# Mutating a minibinder against Pseudomonas PilM

Target, the type IV pilus biogenesis protein PilM: MNFTWLLAFLALTGSASLFYLQDNAEQTQARADVSAIAYNLLTYRNALAEYAHANPTVTGAPADSVLPLPTWYRKLPNVSGYVNAGQSFTYYPTPPNGLVSKMVDLTQSQAIGTVVASTLQSPISGNMGVVVPQAIPNGSALAYQ

Starting minibinder, 63 residues: SEEEKRLKKRLAILEFRMSVNESQIKELEKQGGEEAERQIKKIEKVYARLEKQAENVKQKLAQ

Backbone model:
Amino acid sequence: MNFTWLLAFLALTGSASLFYLQDNAEQTQARADVSAIAYNLLTYRNALAEYAHANPTVTGAPADSVLPLPTWYRKLPNVSGYVNAGQSFTYYPTPPNGLVSKMVDLTQSQAIGTVVASTLQSPISGNMGVVVPQAIPNGSALAYQ
Amino acid sequence: SEEEKRLKKRLAILEFRMSVNESQIKELEKQGGEEAERQIKKIEKVYARLEKQAENVKQKLAQ
């Protein structure tokens, strides 16, 4: 288990204590919600990427029932997937403020960002020419793999 | 309705957080020991708060 994944898991576990101490702060609640959405989306991404790599001829949004999701996973509304040519695109239309930043913080990945003109705009590397399927709305938070 | 959609999103977030906490507790129970027990009690306090919040949302949805 690498250090980044350990920190992400411990942040949600350790957040049990932080949520207790910060129960009276609305800004802290909003950050906890964004962190939950980020974790939810990145969990879905891992399962979708595994599916896409194993099924390179599939195009479109596969049913959640065919994805290798953990048994504890509960997909949030607006978390969406698309696969094409062995690649996966996990996205969230109209993301809350801070979602992309949190996803980058958890992964340190250049493959995460905002969809602008059907391309990925990464906070780390800018526009590297990654073309995003037109089905994915501009403005979405996106993780590809 | 828009409020119903908002409440359903809020409930989904709460239920996901509770499911993560349940999984964390199960892993800590396998580990055992005093540190794991302390962490379980902290998670249980957060879980109880999430349960109350989820019940409030469910009651609003039933109205």

The binder's first helix lies across a PilM helix bearing D33, A36, I37 and N40, and a PilM loop running from W72 to P77. The site mixes nonpolar surface with an acidic and a basic side chain, PilM D33 and R74.

All structures and outcomes are computed rather than measured, with each effect taken from a comparison of predicted interfaces. Each binder mutant is compared with the working design, the best so far, and its mutations carry forward only where stated.

## I13→K/V20→I

In the first helix, I13 rests against PilM I37 and L76, and V20 against PilM Y39 and W72. What happens when they become lysine and isoleucine?

Computed binding goes down sharply, and the mutant cannot be placed reliably. Burying a charge among nonpolar side chains is a likely cause, though the two mutations are not separated.

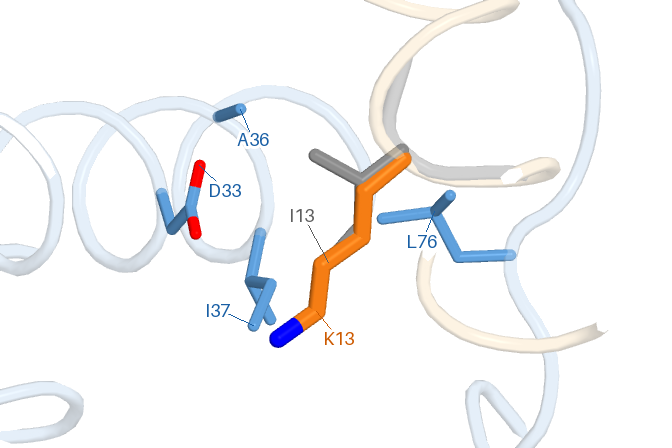
I13→K overlaid on the earlier pose, with the old side chain gray, the new one orange and PilM D33, A36, I37 and L76 blue. Only one of the repeated predictions is pictured each time, with dashes for its possible hydrogen bonds; a bond that most other predictions lack is treated as absent in the text.

## S19→R/V46→E

S19 hydrogen-bonds to the backbone of PilM W72 and touches PilM R74, while V46, in the second helix, has no steady partner. How do arginine and glutamate fare?

The mutant scores below the working design. Binder R19 loses the hydrogen bond and sits near PilM R74, suggesting charge repulsion, although V46→E may contribute.

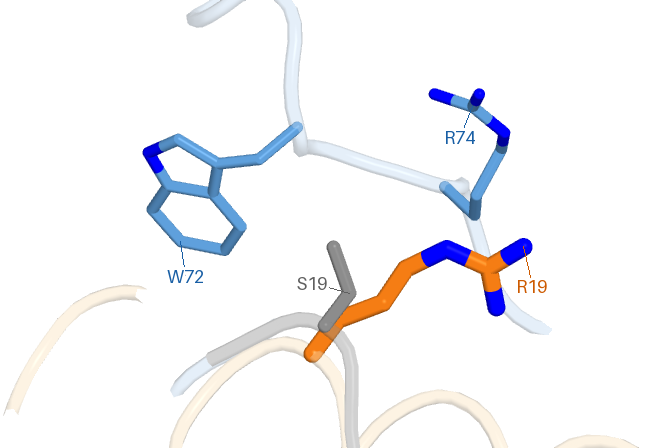
S19→R beside PilM W72 and R74.

## A12→K

A12, in the first helix, sits against PilM P77. What does lysine do here?

It is expected to reduce affinity. No dependable pose emerges, but a long, charged side chain may fit poorly where a methyl group meets the proline ring.

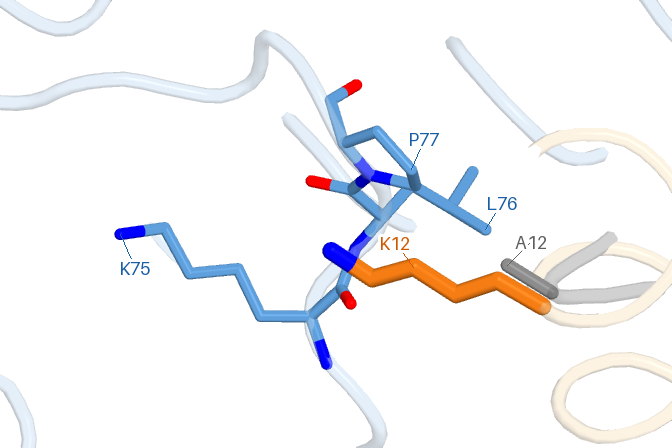
A12→K overlaid on the earlier pose, with PilM K75, L76 and P77.

## R17→L/K42→R

R17 forms a salt bridge with PilM D33 and touches PilM A36, while K42, in the second helix, makes no lasting contact. What follows from leucine at 17 and arginine at 42?

The modelled interface improves, and both mutations are kept. The pose shifts, bringing binder I13, L14 and L17 against PilM Y20. This nonpolar cluster plausibly outweighs the lost salt bridge, though neither mutation is tested alone.

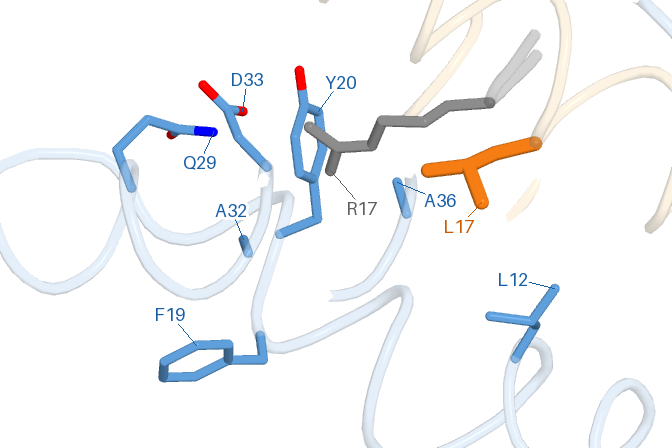
R17→L with nearby PilM residues, including Y20, D33 and A36.

## F16→K/N21→H

Midway along the first helix, F16 nestles among PilM N40, W72 and R74, and N21 grazes PilM S17. How do lysine and histidine compare?

The pair is computed to be strongly unfavorable, leaving the binder's placement uncertain. Trading a sheltered aromatic ring for a charge is probably costly, but the histidine's share is unknown.

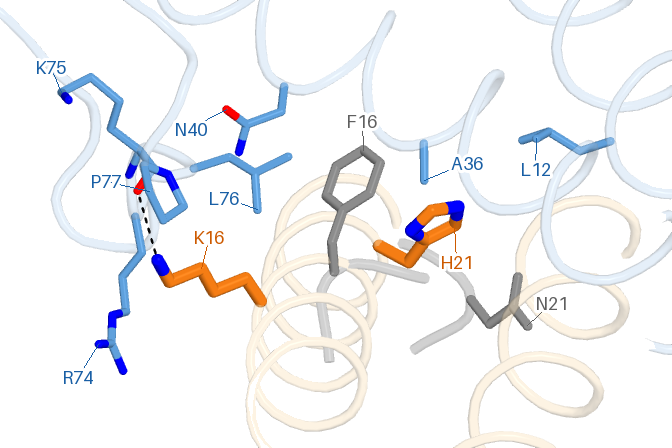
F16→K/N21→H with PilM residues including A36, N40 and R74.

## R10→Q

R10, early in the first helix, lies along PilM Y20 and Q29. What if it becomes glutamine?

Computed binding goes down steeply. Binder Q10 only brushes PilM Y20, and binder I13 loses PilM A36. Arginine's reach, and perhaps its charge, seem to secure this end of the helix.

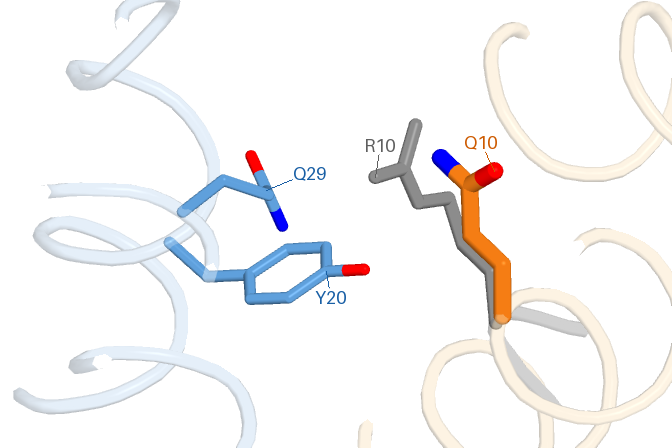
R10→Q beside PilM Y20 and Q29.

## S23→A

Farther along that helix, S23 touches PilM W72. What comes of removing its hydroxyl?

The mutation is expected to enhance affinity and joins the working design. Binder A23 keeps PilM W72 and adds PilM L10, nonpolar neighbors that probably suit a methyl group better than a hydroxyl.

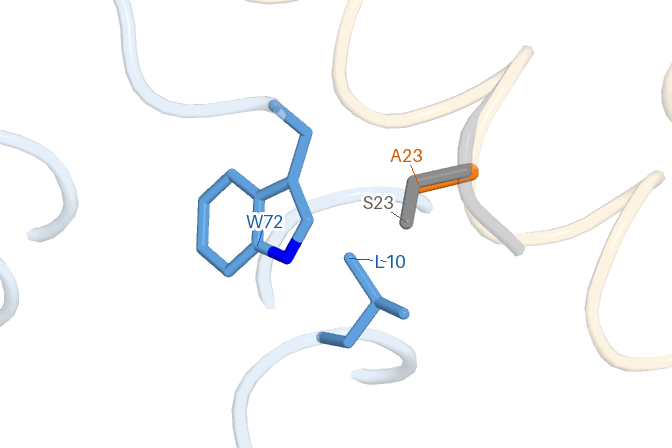
S23→A with PilM L10 and W72.

## F16→N

F16 now contacts PilM T13, N40, W72, Y73 and R74. How does asparagine do in its place?

The modelled interface deteriorates severely, with no trustworthy pose. This single mutation shows the position's weight: a small polar amide presumably cannot fill the space the ring occupies.

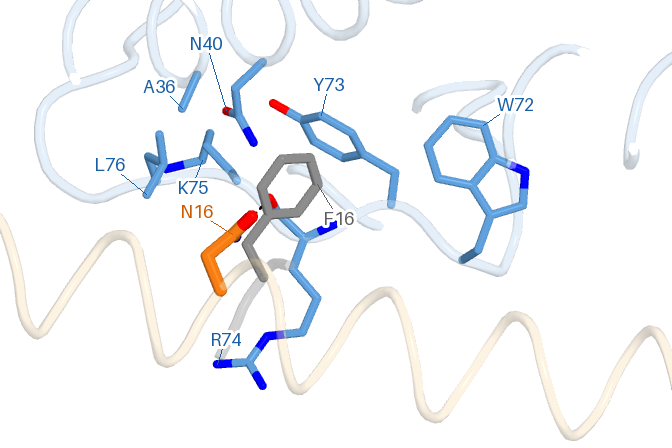
F16→N among PilM residues including N40, W72, Y73 and R74.

## K9→L

K9, in the first helix, makes only glancing contact with PilM I37. What does leucine change?

Computed binding goes up, and the mutation is retained. Binder L9 settles against PilM P77, likely covering the proline with nonpolar surface without bringing a charge along.

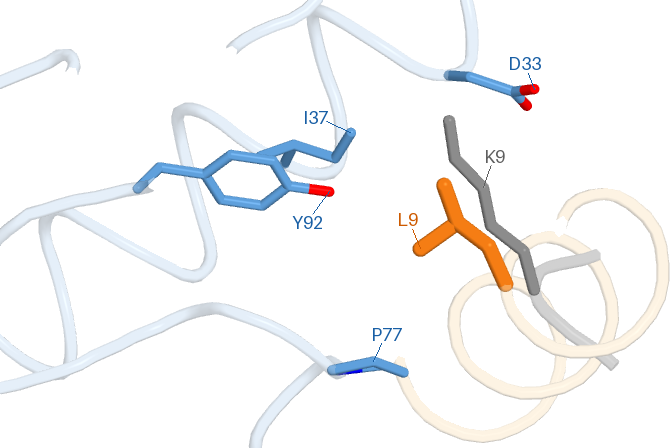
K9→L with PilM D33, I37, P77 and Y92.

## K60→R

K60, near the end of the second helix, has no steady contact with PilM. What is the effect of arginine?

The mutant scores about level with the working design and is set aside. Arginine preserves the charge and likewise stays clear of the target.

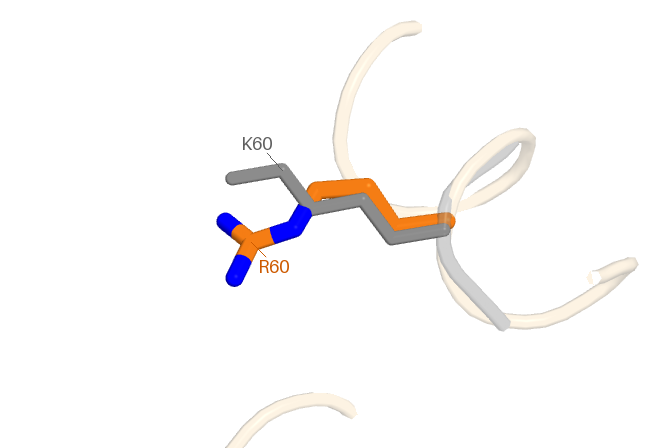
K60→R, with no PilM residue near enough to draw.

## L17→R/V20→I

L17 leans on PilM Y20, and V20 on PilM L10, T13 and W72. What happens with arginine back at 17 and isoleucine at 20?

The combination is computed to be unfavorable. The pose shifts: binder R17 touches PilM F19, Y20 and A36, but binder I13 and L14 lose that tyrosine, and binder I20 keeps only PilM W72. Looser nonpolar packing may explain the result, and either mutation could be responsible.

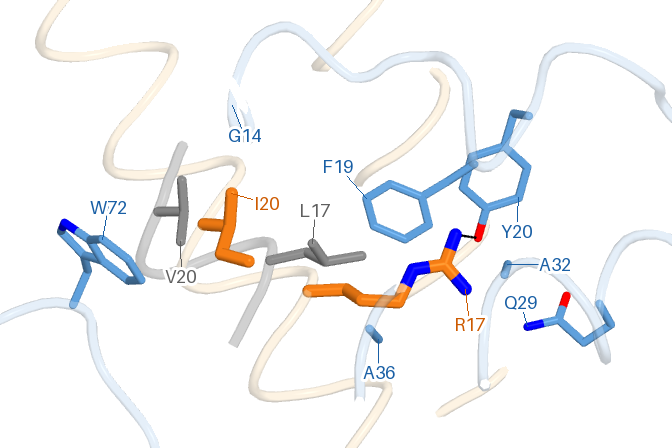
L17→R/V20→I with PilM residues including F19, Y20, A36 and W72.

## R6→A

Near the binder's N terminus, R6 skims PilM E26. What does trimming it to alanine do?

Computed binding is essentially unchanged, so R6 stays. Alanine makes no lasting contact, suggesting that the brush between opposite charges contributes little.

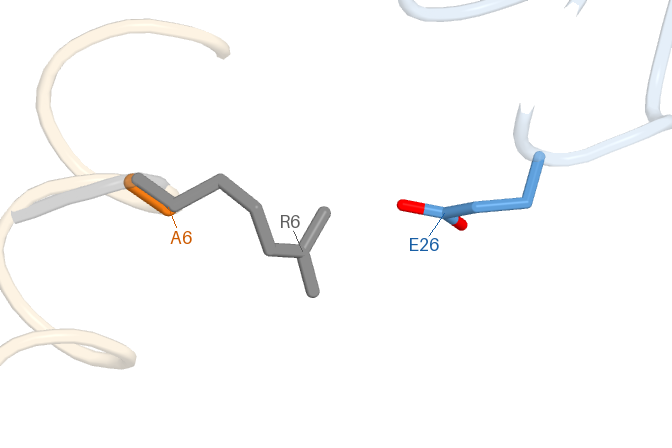
R6→A near PilM E26.

## E15→Y/R49→W

E15 lightly touches PilM R74, while R49, in the second helix, lies against PilM L21 and hydrogen-bonds to its backbone. How do two aromatic replacements fare?

This mutant scores far below the working design and has no reliable placement. Tryptophan may be unable to reproduce arginine's hydrogen bond, or tyrosine may crowd the target loop; their effects cannot be separated.

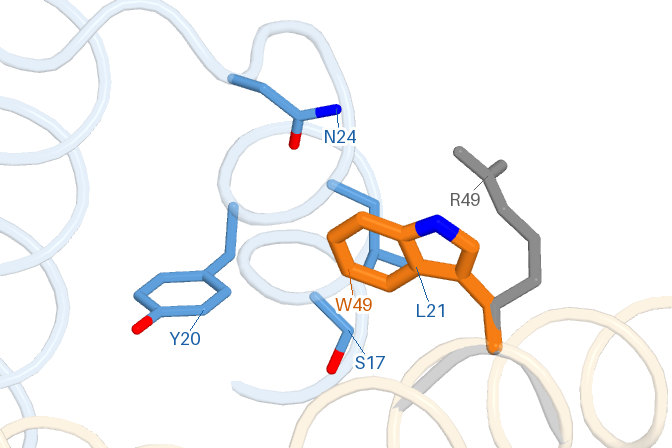
R49→W overlaid on the earlier pose, with PilM S17, Y20, L21 and N24.

## F16→H/V20→K

F16 and V20 lie a helical turn apart, and both touch PilM T13 and W72. What if they become histidine and lysine?

The pair is expected to reduce affinity greatly, and the pose becomes uncertain. A smaller, more polar ring and a new charge probably suit this nonpolar patch poorly, in unknown proportions.

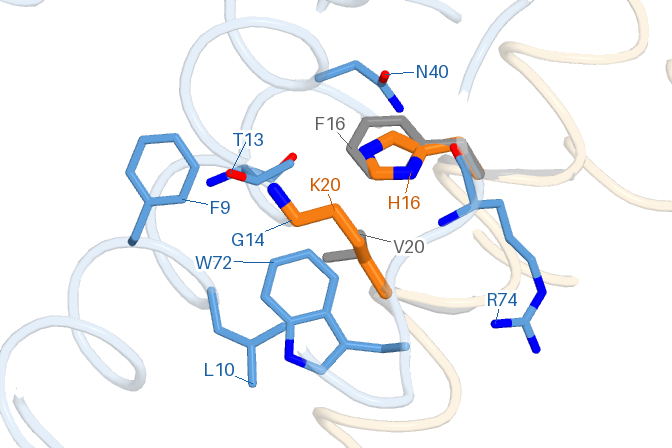
F16→H/V20→K overlaid on the earlier pose, with PilM residues including L10, T13, N40 and W72.

## S19→R

S19 still hydrogen-bonds to the backbone of PilM W72, next to PilM R74. What does arginine do on its own?

The modelled interface deteriorates. Binder R19 touches both residues but lacks the hydrogen bond, and binder F16 loses PilM R74. As in the earlier double mutant, the missing bond and neighboring positive charges are likely causes.

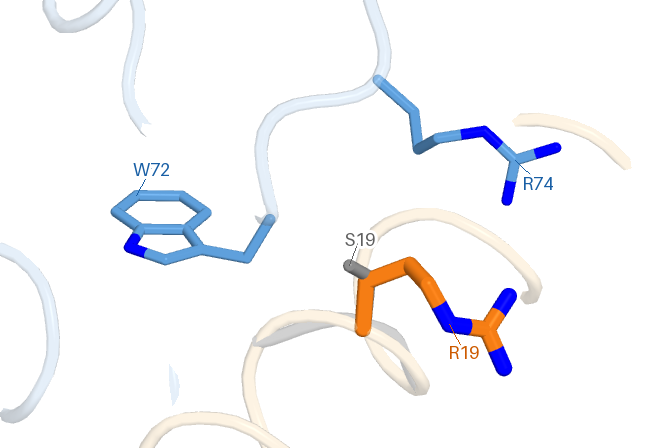
S19→R with PilM W72 and R74.

## L14→Y

L14 belongs to the cluster around PilM Y20. How does tyrosine compare?

Predicted affinity stays about the same, and L14 remains. Binder Y14 just reaches PilM Q22 and Q29, and contacts elsewhere disappear, including binder N21's hydrogen bond to PilM S17. The contacts do not explain the even result.

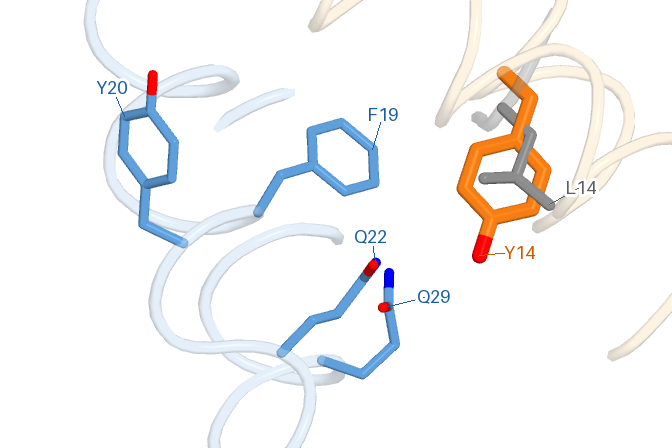
L14→Y with PilM F19, Y20, Q22 and Q29.

## L9→V/F16→D

L9 covers PilM P77, and F16 fits between PilM T13, N40 and the W72 loop. What results from valine and aspartate?

Computed binding goes down drastically, with no credible pose. A small, charged residue at 16 fits the pattern of the other polar replacements there, though the shorter valine may add to the loss.

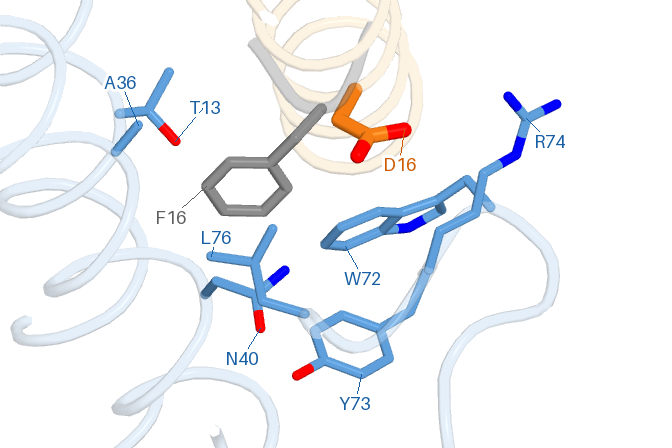
F16→D among PilM residues including T13, N40, W72 and R74.

## Q24→N

Q24, late in the first helix, rests on PilM L10. What happens when it is shortened by one methylene?

The mutation is computed to be unfavorable. Binder N24 still touches PilM L10, but binder V20 and A23 lose that leucine, and binder F16 loses PilM T13. Glutamine's length may help seat the neighboring residues.

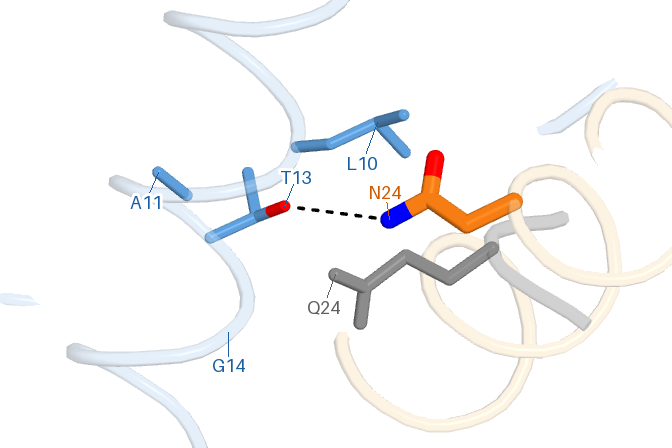
Q24→N with PilM L10, A11, T13 and G14.

## What does PilM want from a binder?

The best design carries K9→L/R17→L/S23→A/K42→R. It scores far above the start, and its interface is predicted with confidence.

Final sequence: SEEEKRLKLRLAILEFLMSVNEAQIKELEKQGGEEAERQIKRIEKVYARLEKQAENVKQKLAQ

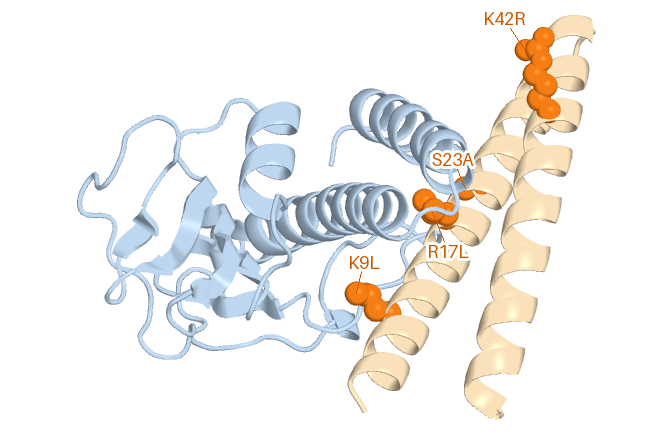
The final complex, with PilM pale blue, the binder pale orange and side chains that differ from the start as orange spheres.

The predictions favor a largely nonpolar face on the binder's first helix, centered on phenylalanine at 16 against PilM N40 and the W72 loop. Around it, binder I13 and L17 meet PilM Y20, binder L9 and A12 cover PilM P77, and binder V20 and A23 lie against PilM L10 and W72.

They also favor a few well-placed polar residues on the binder: R10, which finally hydrogen-bonds to PilM Y20 and pairs with PilM D33; S19, for the backbone of PilM W72; and Q24, beside PilM L10. Binder R49 reaches PilM L21 from the second helix, though its contribution is not isolated.

Binder positions 6, 14 and 60 tolerate the replacements tried. The changes to avoid, by these predictions, are polar or charged residues at 16, lysine at 12 and probably 13, arginine at 19, and shorter side chains at 10 and 24.